# Side chains at the interface of a minibinder and an ADF-H domain protein

The target was an ADF-H domain-containing protein from Octactis speculum.

Target sequence: MASGIGVSDEAIALFEEFKLKKTSFGYLVFKIDGAEVVLDYGEDKTMPYADFAAEVAAKHPDDPRYLVIDYEYKTSDGRDADKIIFITWQPEYCSPRKKMPYSSTKLSLTSALVGIAKNLNATEISELDEAILLAECNKI

Starting minibinder sequence: SDRLRERLRRVSRAFLEEHLPEAAERMRAFEREHRPSARESFRAFLKEVSPETRERFVAFLRRQ

The predicted pose of the binder on its target:
Amino acid sequence: MASGIGVSDEAIALFEEFKLKKTSFGYLVFKIDGAEVVLDYGEDKTMPYADFAAEVAAKHPDDPRYLVIDYEYKTSDGRDADKIIFITWQPEYCSPRKKMPYSSTKLSLTSALVGIAKNLNATEISELDEAILLAECNKI
Amino acid sequence: SDRLRERLRRVSRAFLEEHLPEAAERMRAFEREHRPSARESFRAFLKEVSPETRERFVAFLRRQ
């Protein structure tokens, strides 16, 4: 049986504006609320990624979230680049009951959010380290 | 690798010392007795604070 959890039209519309850089956000945090994936909050594009990751760890130590990051970085040869990175945050201390909807709904969400370049999972804080994002973005 | 965990350990200690000195003393005693990793330290901090105080910590972290 399908989960029945959809993606709100508002979440999709916001992601499209975010992708086109029409918002002040550099980060979107989505959550499952009843039968839908909805925006929990956004964070300003001027926030360094390390600060965003620290806030996620502090705000959601026991709850899953979906993280969408417009990651701006330098390539290995020094060029400016960006990629949209999707991270499923399922912290290790979170119960399986809380984690399961996020696992079962992930594909529906990533299919609706067209333009994600990297899709990652994180279950503990060190898996949110910026070095992981940079390494993933520099893969051929 | 553990730069984020070390930062959270450092900032949470500073937050307790500035805002919750009795909790800071309990955390120091815990650290002396158990010698926790950065991961264990931050988890212990989260257990010390209420959800309301955790929101204050997030505001503190944002200013660092």
């Amino acid at each position: 049986m399908a989960s029945g959890i959809g993606v709100s039209d508002e979440a999709i519309a916001l992601f499209e504006e975010f992708k086109l850089k029409k918002t002040s956000f550099g980060y979107l945090v989505f959550k499952i609320d009843g039968a839908e994936v909805v925006l929990d909050y956004g964070e300003d594009k001027t926030m360094p990624y390390a600060d965003f990751a620290a806030e996620v760890a502090a705000k959601h130590p026991d709850d899953p979230r979906y993280l969408v990051i417009d990651y701006e970085y330098k390539t290995s040869d020094g060029r400016d680049a960006d990629k949209i990175i999707f991270i499923t945050w399922q912290p290790e201390y979170c119960s399986p009951r809380k984690k399961m909807p996020y696992s079962s709904t992930k594909l529906s969400l990533t299919s609706a959010l067209v333009g994600i370049a990297k899709n990652l999972n994180a279950t503990e804080i060190s898996e949110l380290d910026e070095a992981i994002l940079l390494a993933e973005c520099n893969k051929i | 690798s553990d730069r984020l965990r070390e930062r959270l350990r450092r900032v949470s200690r500073a937050f307790l010392e500035e805002h919750l000195p009795e909790a800071a003393e309990r955390m120091r005693a815990f650290e002396r007795e158990h010698r926790p990793s950065a991961r264990e330290s931050f988890r212990a901090f989260l257990k010390e604070v209420s959800p309301e105080t955790r929101e204050r910590f997030v505001a503190f972290l944002r200013r660092q």

All structures were computed, and every effect on binding described here came from a calculated interface score rather than an experiment.

## Helices 1 and 3 and their neighbors

The first variant, R5->A/R43->W, was predicted to bind far better than the starting design. Binder R5, in helix 1, had formed a salt bridge with target E124 and rested against I125, which the alanine only grazed. In helix 3, binder R43 had paired with target D62 and touched Y93; the tryptophan gave up the salt bridge and lay against both P61 and Y93. A broad aromatic ring plausibly suited these two target rings, although neither substitution was tested alone. Both were carried forward in the current lead.

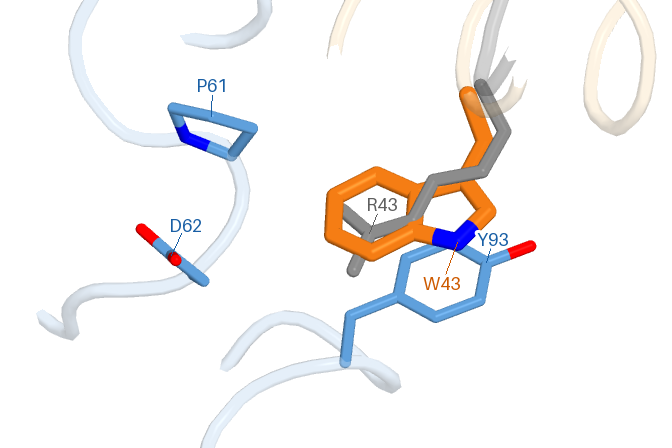
Binder R43->W near target P61, D62 and Y93, with the old side chain in gray, the new one in orange and target residues in blue. The close-ups each come from a single predicted structure, whose polar contacts are dashed; the description keeps to bonds found in a majority of the models.

R39->L/L46->G, both in helix 3, was strongly disfavored by the calculation. Binder R39 had formed salt bridges with target E92 and E124, which leucine exchanged for a nonpolar contact with I125. Glycine lost the contact of binder L46 with target P61, and the backbone hydrogen bond between binder L4 and target D129 also disappeared. This pair alone could not show which loss mattered.

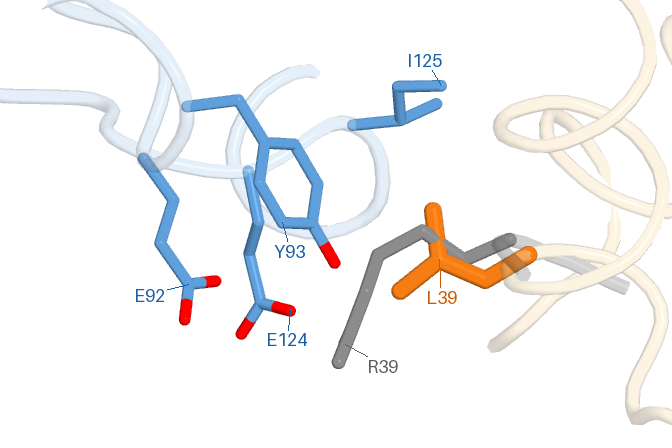
Binder R39->L beside target E92, Y93, E124 and I125.

The variant L4->W/R54->K was predicted to impair binding severely. Binder L4 had nestled among target A53, A54, I125 and L128, whereas R54, in helix 4, had only skimmed target A58, P61 and D62. The variant could not be placed reliably on the target. Tryptophan may have been too large for the leucine's niche, but the lysine could have contributed too.

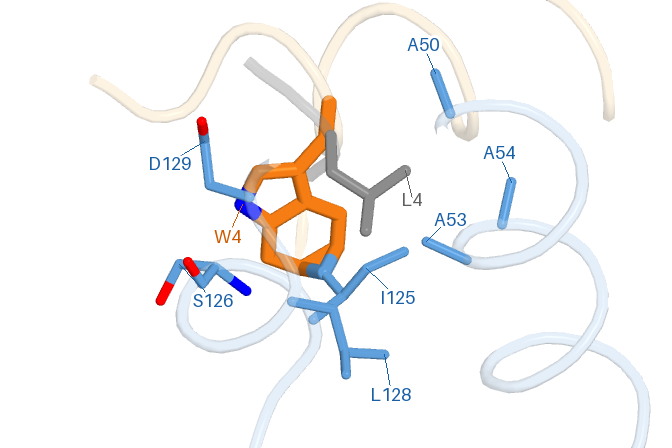
Binder L4->W among target residues including A53, A54, I125, L128 and D129.

With R39->N, predicted binding was essentially unchanged, and the current lead was kept. The binder lost its salt bridges to target E92 and E124, but asparagine made a hydrogen bond to the backbone of target I125. That bond may have compensated, suggesting that a positive charge was not essential here.

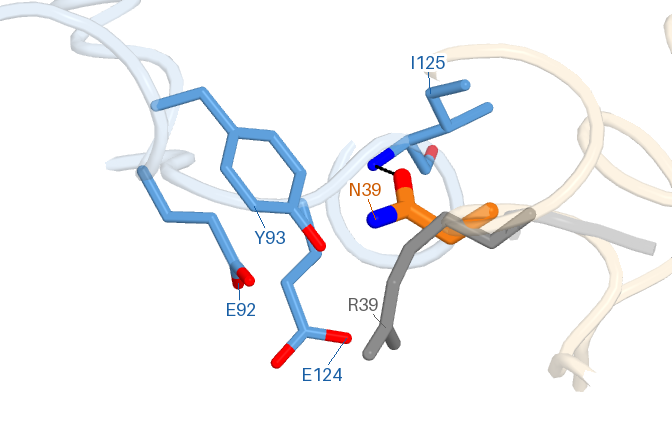
Binder R39->N with target E92, Y93, E124 and I125.

A valine at the same position, R39->V, was inferior by the score. It made only glancing contact with target E124, and a new contact between binder W43 and target I125 did not make up the difference. Unlike asparagine, valine had no polar side-chain group to offer in place of the salt bridges, a likely reason for the decline.

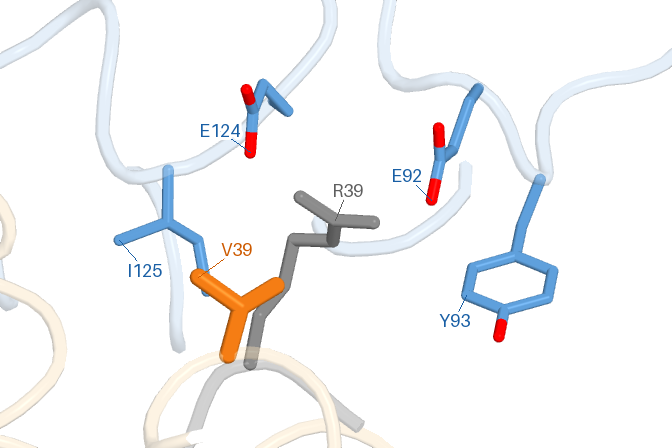
Binder R39->V facing target E92, Y93, E124 and I125.

In helix 1, L4->P was expected to hurt binding greatly. Proline touched only target D129, losing the leucine's contacts with A53, A54, I125 and L128 as well as the backbone hydrogen bond to D129. Binder F42 also parted from target I125. Proline has no backbone NH to donate and little reach, so it probably failed at both of the leucine's jobs.

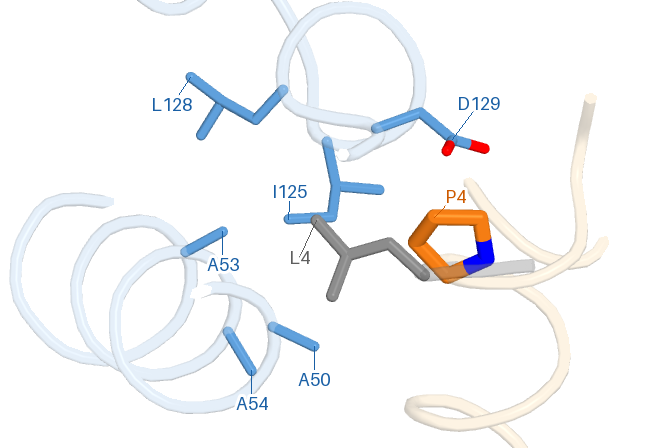
Binder L4->P shown with target A53, A54, I125, L128 and D129.

One helical turn along, R7->I was predicted to bind much worse. Binder R7 had made a salt bridge with target D51 and a hydrogen bond to the backbone of A50, while isoleucine found no lasting partner. A shorter, nonpolar side chain could supply neither interaction, which may explain the cost.

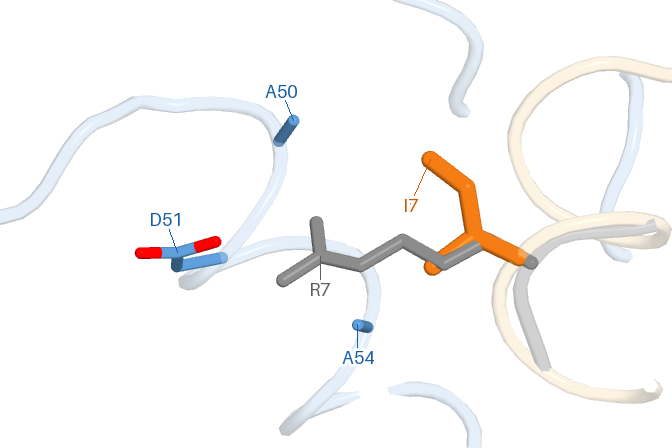
Binder R7->I next to target A50, D51 and A54.

Tried by itself, R39->L was far inferior by the score. As before, the leucine met target I125 in place of the salt bridges to E92 and E124. This substitution was therefore enough for a large predicted loss without glycine at binder position 46. Taken with valine and asparagine, it suggested that position 39 needed a polar interaction with this acidic part of the target.

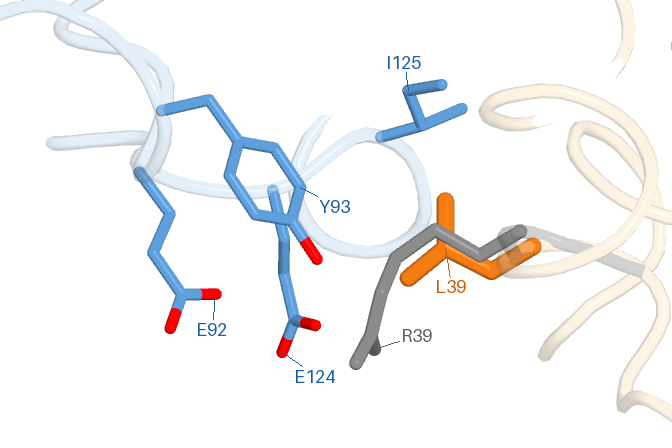
Binder R39->L alongside target E92, Y93, E124 and I125.

## Around target A58 and P61

The calculation neither favored nor disfavored R7->E/L46->M, and the pair was not kept. Glutamate lost the bonds that binder R7 had made to target A50 and D51, while methionine reached target A58 in addition to P61. Target D62 also gained a contact with binder W43 and a salt bridge with binder R54. These gains may have offset a loss at position 7, so the result did not establish that glutamate was harmless.

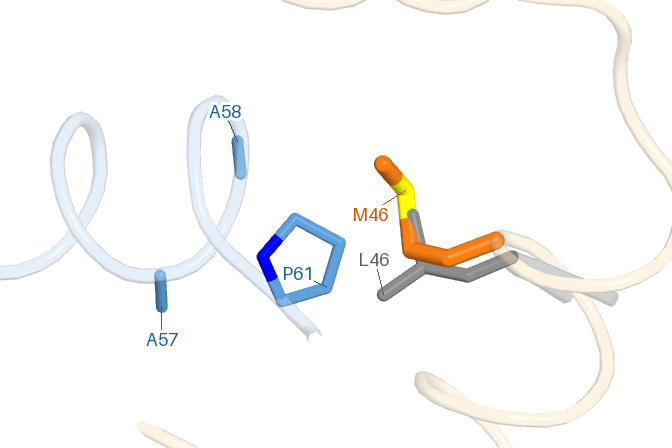
Binder L46->M near target A57, A58 and P61.

F42->L/F57->H was predicted to bind far worse. In the current lead, binder F42 in helix 3 lay against target A58 and I125, and binder F57 in helix 4 also met A58. No dependable bound arrangement emerged for the variant. Shrinking one side chain and making the other more polar may have disrupted this nonpolar patch or the binder's own core; their separate effects were unknown.

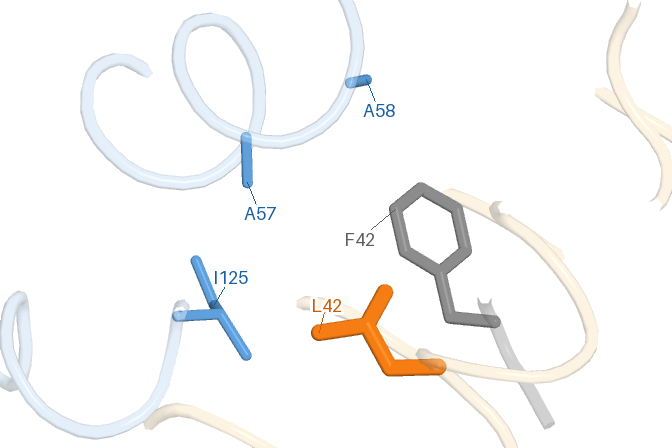
Binder F42->L with target A57, A58 and I125.

The single substitution L46->A was predicted to improve binding and became part of the current lead. Though smaller than leucine, alanine still touched target P61. Elsewhere, binder R7 settled against target D51 and binder R54 against target K59, while binder R39 lost its salt bridge to target E92. The smaller side chain may have let the helices seat more comfortably, but the contacts gave no clear explanation.

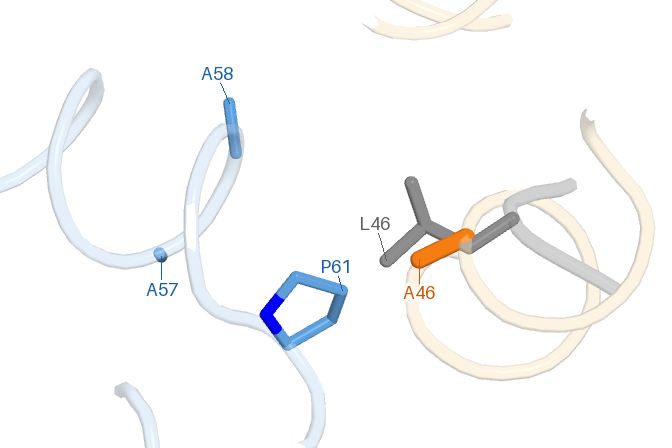
Binder L46->A opposite target A57, A58 and P61.

In helix 4, R54->Y was heavily disfavored by the calculation. Binder R54 had by now been lying along target K59 and P61, and with tyrosine the modelled complex was too uncertain for contacts to be read. A rigid ring perhaps could not follow the path of the flexible arginine, and it also removed a positive charge near target D62.

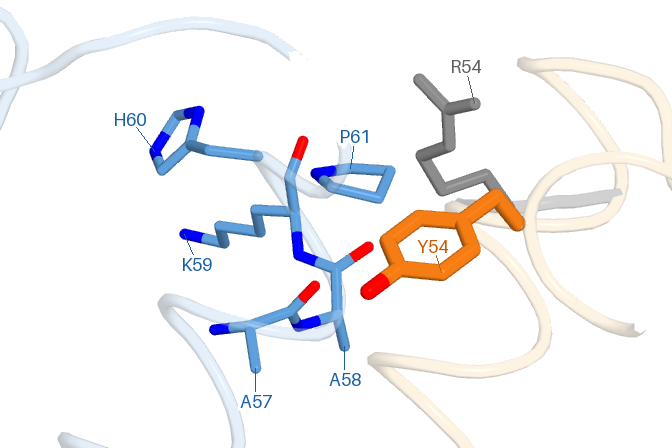
Binder R54->Y, laid onto the earlier design's pose, with target A57, A58, K59, H60 and P61.

## Helix 4 and the binder's N-terminal end

The variant S1->I/L8->M was superior by the score and became the current lead. At the binder's N-terminus, isoleucine traded the serine's hydrogen bond to target D129 for contacts with E130 and A131. In helix 1, methionine kept the leucine's contacts with target A54 and I125 and extended to A57 and A58. Wider nonpolar coverage was a plausible cause, though the credit could not be divided between the substitutions.

Other contacts shifted as well. Binder A5 closed onto target I125, binder R54 gained a salt bridge with target D62, and binder R39 switched its salt bridge from target E124 to E92. Binder R7 sat less snugly against target D51 but kept the charge pairing.

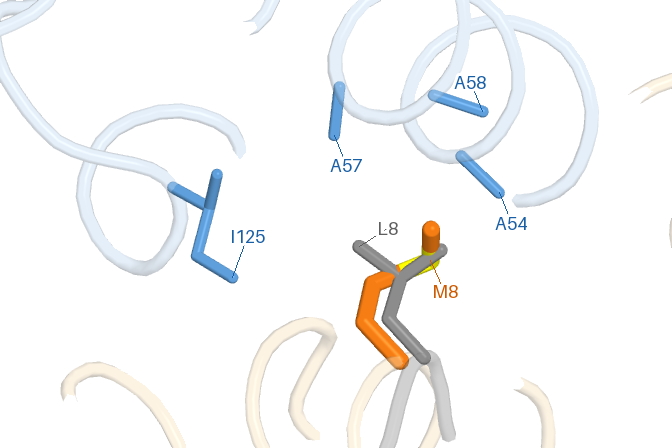
Binder L8->M among target A54, A57, A58 and I125.

A5->N/R62->K was expected to hurt binding. Asparagine touched target I125 just as alanine had. In helix 4, binder R62 had bridged to both target E43 and E55, despite the nearby positive charge of K59, whereas lysine paired with E55 alone. Binder L61 also lost contact with target E55. Arginine's broad charged group may have been better at spanning two carboxylates, although a cost from the asparagine could not be excluded.

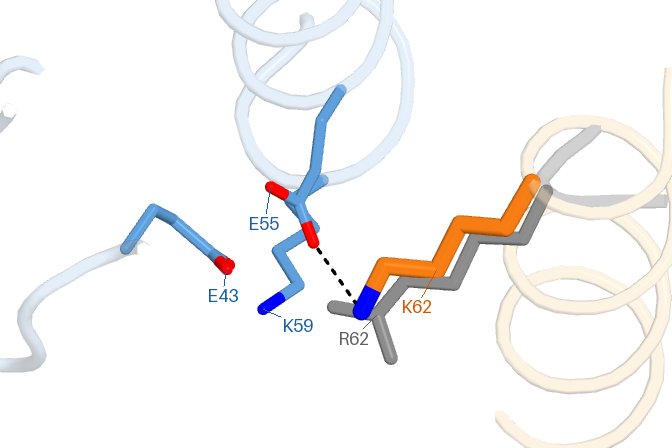
Binder R62->K beside target E43, E55 and K59.

Two helix 4 substitutions, R54->E/L61->M, were together predicted to impair binding sharply. Binder R54 had been paired with target D62, and binder L61 had rested on target A54 and E55. The variant had no trustworthy placement. Repulsion between the new glutamate and target D62 was a reasonable suspect, but the methionine's share remained unresolved.

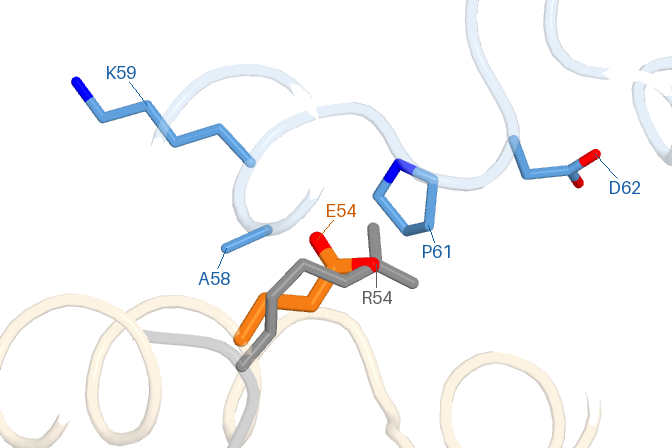
Binder R54->E near target A58, K59, P61 and D62.

The calculation weighed F57->L/V58->D and strongly disfavored it. Binder F57 and V58 had both covered target A58, with V58 also reaching K59, and the new side chains' contacts could not be determined. Aspartate might have seemed a partner for the target's lysine, but burying a charge against an alanine is usually costly. Removing the aromatic ring may have added to the penalty.

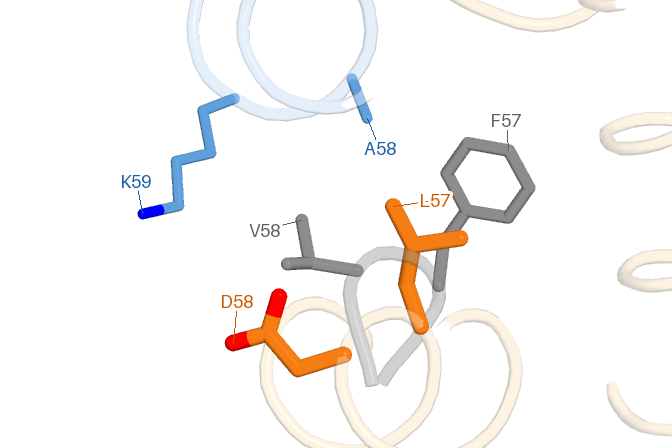
Binder F57->L/V58->D, laid onto the earlier design's pose, with target A58 and K59.

R3->K made no appreciable difference to predicted binding and was not adopted. In the binder's N-terminal loop, arginine and lysine alike merely brushed target D129. Keeping the same charge at such a peripheral position presumably left the interface much as it was.

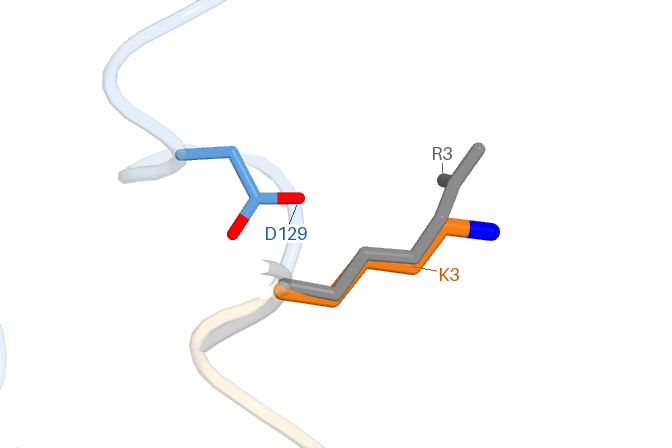
Binder R3->K next to target D129.

M8->I/L61->G was predicted to bind much worse than the current lead. Isoleucine retained target A54 and I125 but fell short of A57 and A58, and glycine lost the leucine's contacts with target A54 and E55. Binder R7 also lost its hydrogen bond to target A50, and binder R54 and V58 slipped off target K59 and A58, respectively. New contacts from binder F42 to target P61 and binder V58 to target E55 did not compensate. Both substitutions reduced coverage of the same target helix, and glycine may also have loosened binder helix 4.

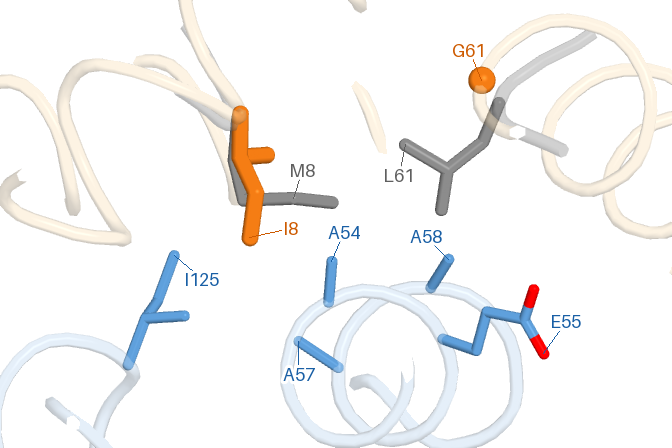
Binder M8->I/L61->G with target A54, E55, A57, A58 and I125.

## The interface as a whole

The best design carried S1->I/R5->A/L8->M/R43->W/L46->A. It was predicted to bind far better than the starting design, and its interface was modelled with confidence.

Final minibinder sequence: IDRLAERMRRVSRAFLEEHLPEAAERMRAFEREHRPSARESFWAFAKEVSPETRERFVAFLRRQ

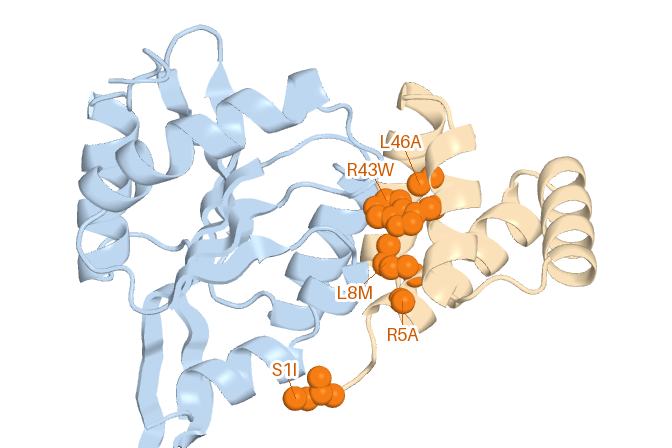
The whole final complex, with the target in pale blue, the binder in pale orange and the side chains that differ from the start as orange spheres.

The predictions favored a binder that covered the target's alanine-rich helix face (A53, A54, A57 and A58) and neighboring I125 with nonpolar side chains. In the binder, that meant leucine at 4 and 61, methionine at 8, phenylalanine at 42 and 57, and valine at 58. Near target P61 and Y93, the favored design had a large aromatic at binder position 43 and a small alanine at 46. Of the retained substitutions, only A46 was shown to help the score by itself; W43 arrived with A5, and M8 with I1.

Around this nonpolar center, the predictions favored polar partners for the target's acidic residues: binder R7 for target D51, R54 for D62, and R62 for E43 and E55. Binder position 39 accepted either arginine or a hydrogen-bonding asparagine, and position 3 either arginine or lysine.

The clearest things to avoid in the binder were proline at 4, isoleucine at 7, leucine or valine at 39, and tyrosine at 54. Paired substitutions argued, less directly, against a bulky ring at 4, acidic side chains at 54 or 58, glycine at 61, and the loss of either interface phenylalanine.